Tuning a minibinder against a PEP-CTERM protein

A tryptophan sits on the strands that form this binding site, surrounded by a mix of aromatic and polar side chains. The target is a PEP-CTERM protein-sorting domain-containing protein from the Telluria group, and the binder is a 75-residue design with three helices.

Target sequence: MQFFFIRSLALAALLGAGAAQAAVPYVATSAFTLQGYDNYPDSVVDVLADTGRSITLGLPTFAAEISAGRADSLQDPDSAAVLTSFSQALYEIRLNEGYRITGVKFGGTAQGMRLDGIGDVPGYAHNSLWLDYDIWHWDGDKGNVQVVNLEGQQQVGLASRPLAIDTQFSIYLSGFANMLAYGGYVYDPLGGEPTRSQSLADMNLRDVTLTFTVAAVPEPQTWTLMLAGLTALGAAAAGARKRA

Starting binder: MKRKPIPPKILLLFEAVEEVISLVLTSKGNDEKTFELKRKLYSLAKKMRKGDGEGKIDLYEVFTSLSEEVKKEIQ

Computed backbone of the complex, before any changes:
């Protein structure tokens, strides 16, 4: 039985094909470097701002994956469409010497539509959006938020508790849009076939950002030099007070 | 005297998807199992979006089974 050999060959072929398709995202900022993973094709990252104390990253592919469909009851033979969109991203963060992460924010602008079909039995349209972050570190954090039955535009966001992360960590992001469109019916008073009406549901997400707040942490040698300087100033001040 | 023709399983599929998303996203650990479950959700969501050959009944059974698996993991 050569099952292991056949399985190993198939895995090597899959890895080879994956390695040829795309380079992992990589960005360098004032406080950290960020690197994606090659098994996460939706991990495109843009550096939108870097003030030295706050770094804002844009996630256009994450937004696009959430926004890729709508539930339309007329496109379903049972007049009941259900659709789910999902996006995810995984990044490794390596802090530059002398920096720490003090907070993380994740969010964007949601835009939803619901159209309930009219009729003797009205239709129903439902949408929801979940966003989630998960910081993989001993002192990490996780959070999620849900928006339900959105009609129009809403800011949707998450913020971590205060953090003090000064070593490398990973952050996993996910989002789900779930949509139901159940058509309405108008009954024929003479007992014929009912007429169907359209229900629609969508959920779109734009301007998705991941924002890190950071602080500089002085080096131990810096503290020693500052203490030596304070000691020297103290000695000079004591010497200046001496009388002739 | 006709009733709304929507099959109950379609509504249950929507509810099952909501339940799995909620269970996975509110689970405590940040472990390999939770991460694997999120990847399974990604694959299923892509199948639903593309309208792949799996029927709504098959998807309901998949999401229900996944919900039970997640409940066992988070106890």
């Amino acid at each position: 039985m050569q099952f292991f050999f056949i399985r190993s060959l198939a895995l090597a072929a899959l890895l080879g094909a994956g390695a040829a398709q795309a380079a992992v995202p990589y960005v360098a900022t004032s406080a950290f470097t960020l690197q994606g993973y090659d098994n996460y094709p939706d991990s495109v990252v843009d550096v939108l701002a870097d003030t030295g104390r706050s770094i804002t990253l844009g996630l256009p592919t994450f937004a696009a994956e959430i926004s890729a469909g709508r539930a339309d009851s007329l496109q379903d033979p049972d007049s009941a469409a259900v659709l789910t969109s999902f996006s995810q991203a995984l990044y490794e963060i390596r802090l530059n010497e002398g920096y720490r992460i003090t907070g993380v924010k994740f969010g964007g602008t949601a835009q939803g539509m619901r159209l309930d079909g009219i009729g003797d039995v009205p239709g129903y349209a439902h949408n929801s959006l979940w966003l989630d972050y998960d910081i993989w570190h001993w002192d990490g954090d996780k959070g999620n938020v849900q928006v339900v039955n959105l009609e129009g535009q809403q800011q949707v966001g998450l913020a971590s508790r205060p953090l003090a992360i000064d070593t490398q960590f990973s952050i996993y992001l996910s989002g789900f849009a779930n949509m139901l469109a159940y058509g309405g019916y108008v009954y024929d008073p003479l007992g014929g076939e009912p007429t169907r009406s359209q229900s629609l549901a969508d959920m779109n997400l734009r301007d998705v950002t991941l924002t890190f707040t950071v602080a500089a942490v002085p080096e131990p040698q810096t503290w020693t030099l500052m203490l030596a300087g304070l000691t020297a100033l103290g000695a000079a001040a004591a010497g200046a007070r001496k009388r002739a | 005297m006709k009733r709304k023709p929507i099959p109950p399983k379609i509504l249950l599929l929507f509810e099952a998807v909501e339940e799995v998303i909620s269970l996975v996203l509110t689970s405590k650990g940040n472990d390999e199992k939770t991460f694997e479950l999120k990847r399974k959700l990604y694959s299923l969501a892509k199948k639903m979006r593309k309208g792949d050959g799996e029927g709504k009944i098959d998807l309901y059974e998949v999401f229900t089974s996944l919900s039970e698996e997640v409940k066992k993991e988070i106890q």

All structures and binding effects here are computed, and none is measured. At the start, the binder's first helix lies across target V82, N178 and the tryptophan, W130, while its second runs from target W136 to T84. Each step makes one or more swaps in the binder and is compared with the current lead, the best design so far.

What does P5->M/I21->W do, in the opening loop and first helix? Result: predicted binding is weaker. Binder P5 only grazes target Y182, whereas I21 rests against W130 and F176. Tryptophan may be too bulky there, but the variant has no reliable pose and the swaps cannot be separated.

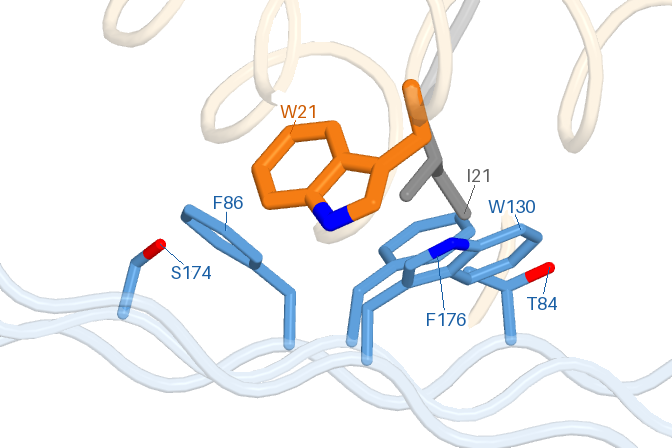
I21->W near target W130 and F176, with the old side chain gray, the new one orange and target residues blue. Each close-up shows one of several predicted models, with close polar atoms joined by dashes; a bond that most other predictions lack is treated as absent in the text.

How does the second helix take L41->F/R49->K? Result: predicted binding is much weaker. Binder L41 lies against target F176, and R49 against L83. Both swaps keep the general chemistry while changing shape, but with no trustworthy pose, the cause is unclear.

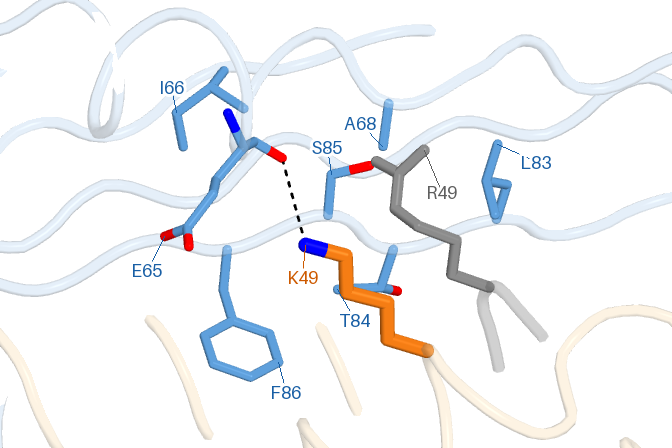
R49->K with target L83, T84 and F86.

What about E18->N alone? Result: predicted binding falls sharply. In the first helix, E18 hydrogen bonds to target S128, Q146 and N178. The variant's placement is uncertain, but asparagine is shorter and uncharged, and may not reach those partners.

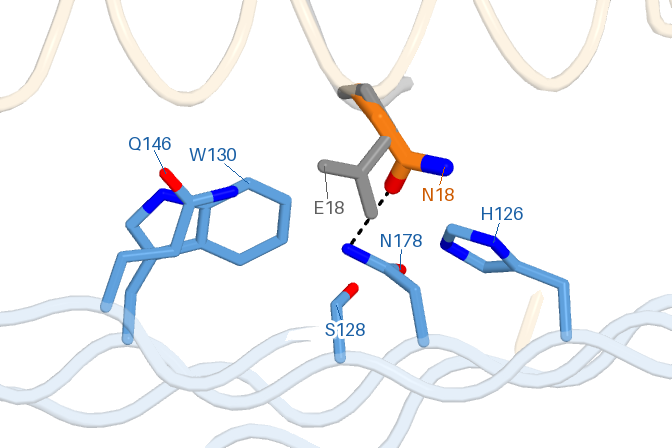
E18->N with target S128, Q146 and N178.

What comes of K2->Q/P5->T/E18->S/K56->N? Result: the model gives far weaker binding. Binder K2 and P5 hardly meet the target, but E18 has its hydrogen bonds to lose and K56 a salt bridge with target D76. No dependable pose emerges, though shortening E18 is a plausible contributor given the previous step.

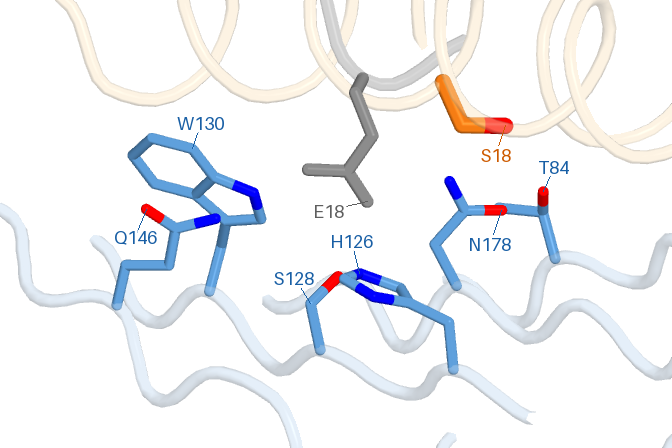
E18->S laid onto the earlier pose, near target S128, Q146 and N178.

Does G53->P, in the loop before the third helix, matter? Result: predicted binding is about the same. Neither residue keeps a contact with the target. Binder K56 loses its links to target D76 and the A80 backbone, suggesting they are dispensable. The starting design remains the current lead.

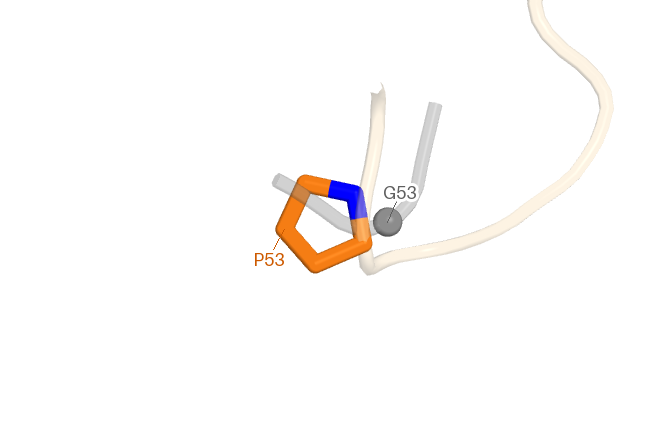
G53->P, with no target residue close enough to draw.

How does V17->N/S27->Q fare? Result: binding is predicted to be weaker. Binder V17 sits against target N178, and the S27 backbone hydrogen bonds to K142. A polar amide may suit the valine's place poorly, but no clear pose is available to check.

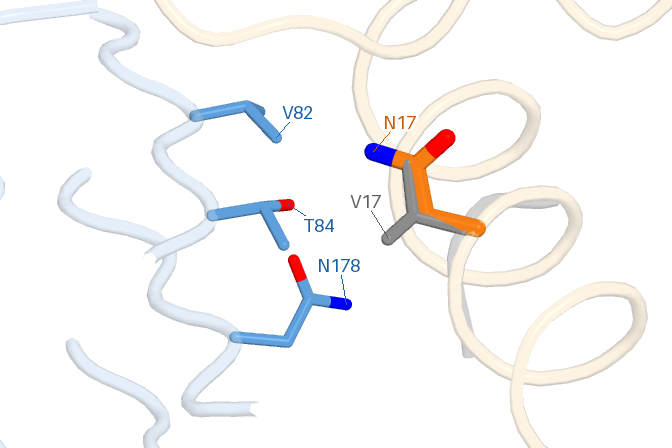
V17->N near target V82, T84 and N178.

What happens with P7->I/T34->Q/E61->K/V62->A? Result: predicted binding is stronger, and this becomes the current lead. None of the old residues holds a steady target contact. Now I7 puts a hydrophobic side chain against target Y182, and the longer Q34 hydrogen bonds to K142, while positions 61 and 62 still make no lasting contact.

Elsewhere, binder D31 gains a salt bridge with target K142, and A45 and R49 settle against F86. Binder I6 leaves Y182, S27 leaves K142 and F35 leaves Y40. The new contacts may explain the gain, but no single swap can claim it.

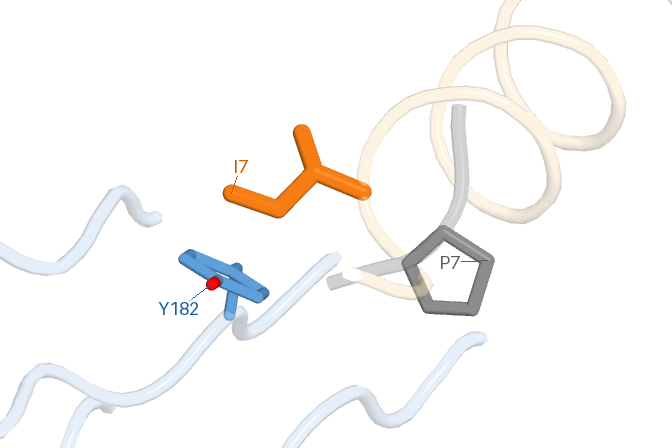
P7->I beside target Y182, with the old binder laid onto the new pose.

What is the effect of I21->M/E32->L? Result: weaker predicted binding. Methionine meets the same target residues as isoleucine, W130 and F176, and L32 adds a contact with target F3. Binder R39 gains a hydrogen bond to Y40, while R49 leaves F86. These contacts do not clearly explain the loss, though flexible methionine may fit less snugly than branched isoleucine.

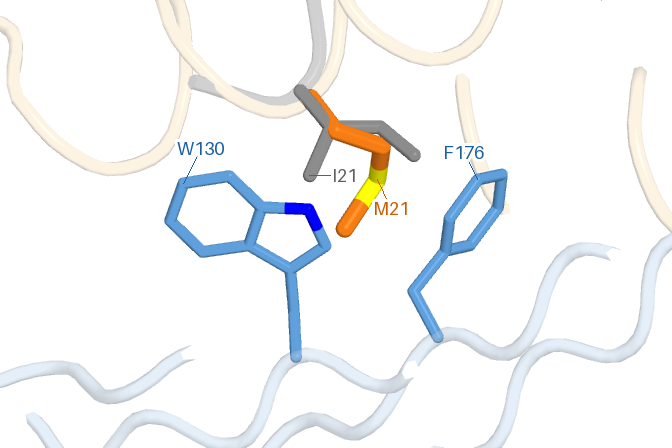
I21->M against target W130 and F176.

Where does R3->F/D31->E/Q34->H/Y42->V leave things? Result: predicted binding barely moves, so the current lead stays. Position 3 trades target Y185 for Y187, and H34 keeps the hydrogen bond to K142. Binder E31 loses the K142 salt bridge and sits near the like-charged D134. V42 gives up target Y172 and S174 but keeps F86, Q88 and F176. Gains and losses may be cancelling.

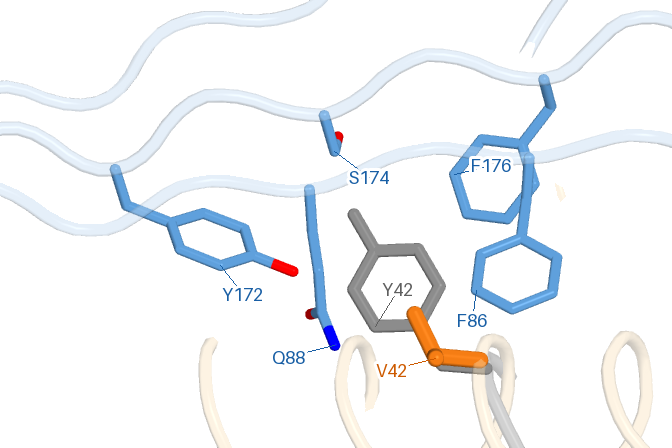
Y42->V among target F86, Q88, Y172, S174 and F176.

And K2->S/E18->R/L25->F/K56->Q? Result: there is little change in predicted binding, and the swaps are not kept. Position 2 stays out of contact, and Q56 drops the salt bridges to target D76 and D78. Binder R18 leans on target H126 in place of glutamate's hydrogen bonds, while F25 keeps W130 and D132 and extends to L131, G175 and F176. Glutamate is therefore replaceable in this combination, perhaps because arginine is also long and polar, or because F25 compensates.

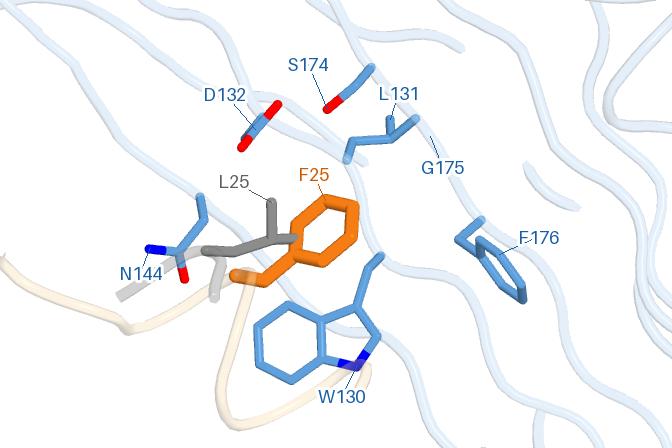
L25->F with target W130, L131, D132, G175 and F176.

What does the single loop swap I6->K bring? Result: the prediction is for stronger binding, and the swap joins the current lead. Isoleucine lies against target D78, an awkward partner for a greasy side chain, whereas lysine only brushes Y182. Binder P5 now meets target V121 and Y185, and R39 hydrogen bonds to Y40. Since lysine forms no salt bridge, the benefit may come from letting the loop settle differently.

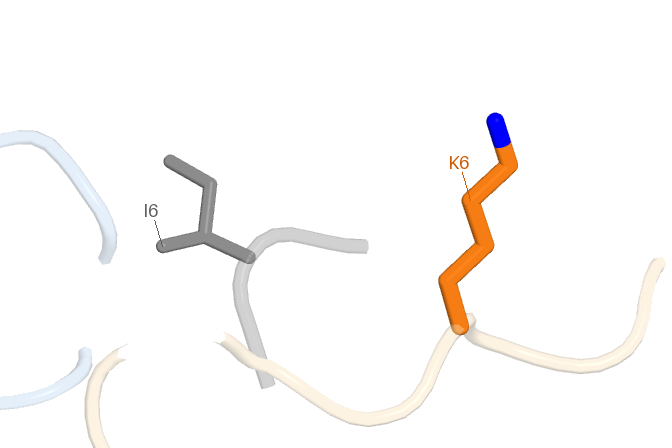
I6->K, with the old binder laid onto the new pose and no target residue near enough to draw.

How about I10->T/Y42->V? Result: predicted binding strengthens, and both swaps carry forward. The smaller, still branched T10 keeps isoleucine's contacts with target A80 and V82. V42 loses tyrosine's hydrogen bonds to the S87 and G175 backbone but stays against F86, Q88 and F176, and binder R3 picks up P194. Smaller side chains may let the helices seat more comfortably, although V42 brought no net gain in its earlier combination.

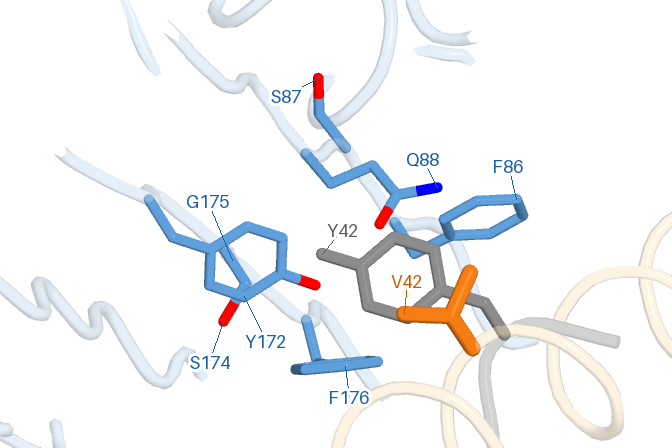
Y42->V with target F86, S87, Q88, G175 and F176.

What follows from P5->I/I7->Y? Result: predicted binding is essentially unchanged, and the current lead stands. Binder I5 rests on target Y185 as proline does. Where I7 by now only skims Y182, Y7 lies against D78, A80 and Y182 and adds a backbone hydrogen bond to Y182, while binder R3 leaves P194. More contact at this edge does not necessarily help.

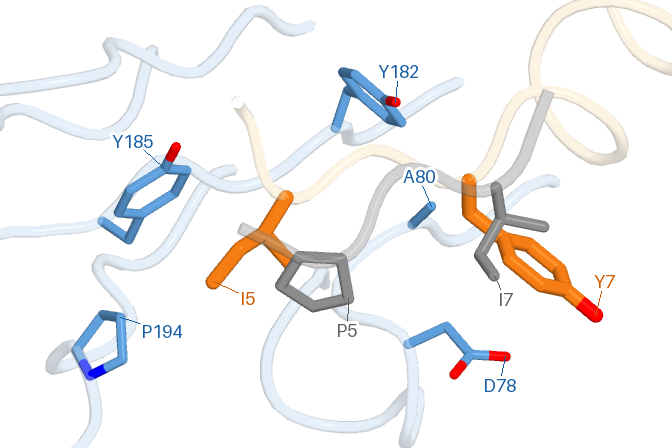
P5->I/I7->Y near target D78, A80, Y182 and Y185.

What does S22->N/R39->L change? Result: binding is predicted to be stronger, making this the current lead. Serine simply touches target W130, whereas N22 also hydrogen bonds to it, a sensible pairing of an amide with tryptophan's polar ring. L39 gives up arginine's hydrogen bond to Y40 and makes only glancing contact. Binder L13 now reaches target V82, and E18 lies against W130. The closer fit around the tryptophan is a plausible cause, but neither swap is tested alone.

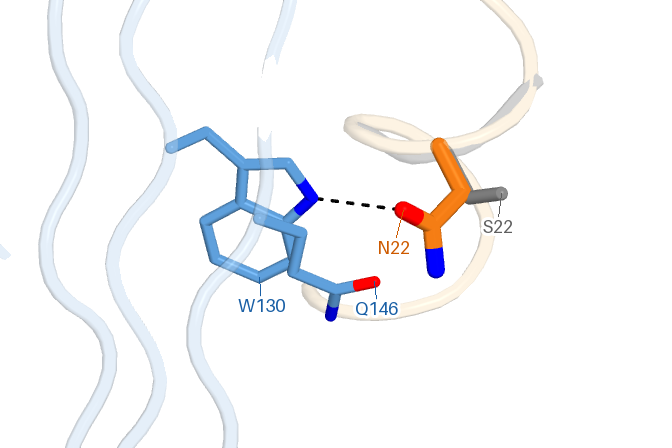
S22->N beside target W130 and Q146.

How does E18->L/F35->I turn out? Result: much weaker predicted binding. Leucine touches target N178 but cannot make glutamate's hydrogen bonds to it and S128. I35 keeps W136 and loses Y172. The pose shifts, with binder F14 losing its backbone hydrogen bond to N178, V17 leaving N178 and L25 no longer lying against N144.

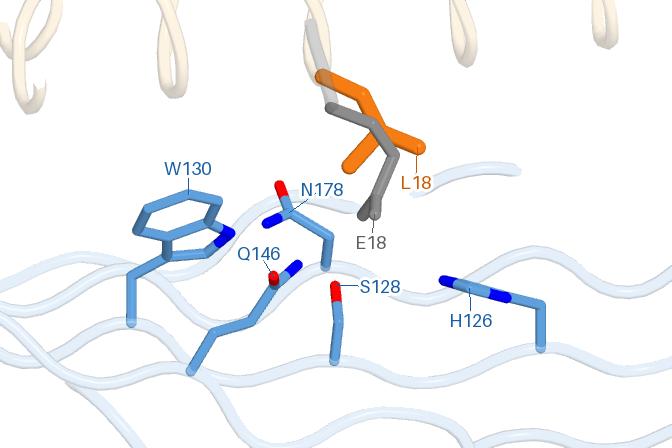
E18->L near target S128, W130 and N178.

What about E18->L/E32->A? Result: predicted binding drops steeply. Position 32 has no steady target contact either way. L18 lies against target H126 and N178 without hydrogen bonding, and the same F14 and V17 links to N178 disappear, along with binder L13's contact with V82. The shared leucine is the likely cause in both steps, as a nonpolar group facing a polar patch.

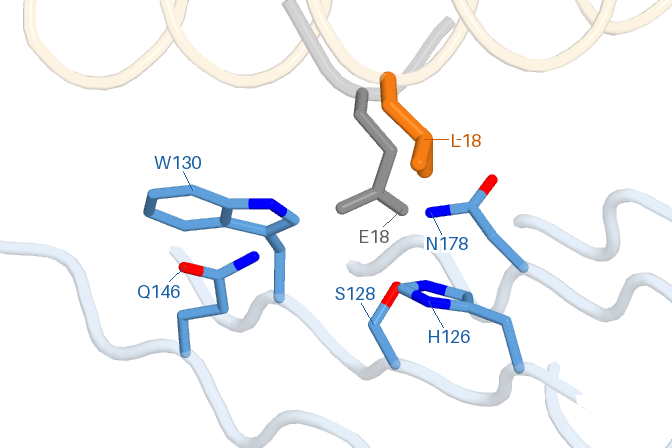
E18->L with target H126, S128 and N178.

What does I21->W do by itself? Result: predicted binding is far weaker. The new ring keeps target W130 and F176 and reaches F86, but binder L13 leaves V82, F14 loses its hydrogen bond to N178, and V17 moves from N178 to F176. The extra bulk appears to disturb how the first helix sits.

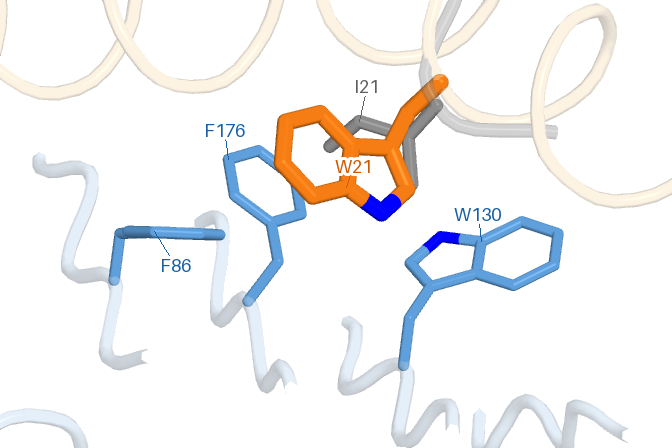
I21->W among target F86, W130 and F176.

The best design overall is the one reached with S22->N/R39->L. It carries I6->K/P7->I/I10->T/S22->N/T34->Q/R39->L/Y42->V/E61->K/V62->A, has a confidently modelled interface, and is predicted to bind far more strongly than the start.

Final binder: MKRKPKIPKTLLLFEAVEEVINLVLTSKGNDEKQFELKLKLVSLAKKMRKGDGEGKIDLYKAFTSLSEEVKKEIQ

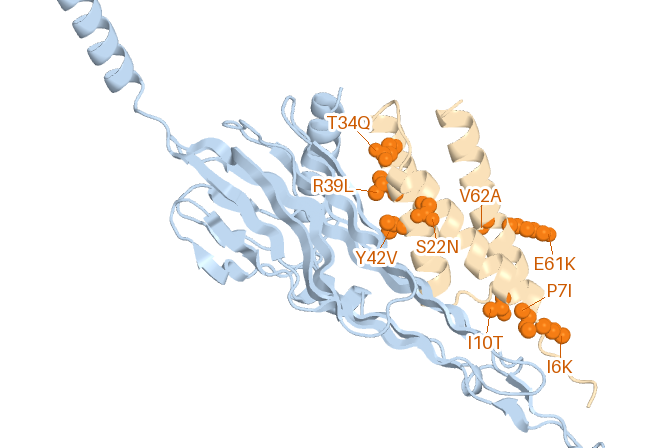
The final complex, with the target pale blue, the binder pale orange and side chains that differ from the start as orange spheres.

The predictions favor a first helix fitted closely around target W130, F176 and N178. Binder position 21 does best with isoleucine, and position 18 with a long polar side chain, with glutamate hydrogen bonding to S128 and N178. Hydrophobic F14, V17 and L25 line this face, N22 offers W130 a hydrogen bond, and a small branched residue at 10 covers target A80 and V82.

On the second helix, the favored design sets F35 against target W136 and Y172, L41 against F176 and a compact V42 against F86. Binder D31 and Q34 meet target K142, and K38 pairs with D132 and D134. In the opening loop, lysine is preferred to isoleucine at 6. The predictions argue against tryptophan at 21, against short or greasy residues at 18, and against adding bulk merely to gain contacts.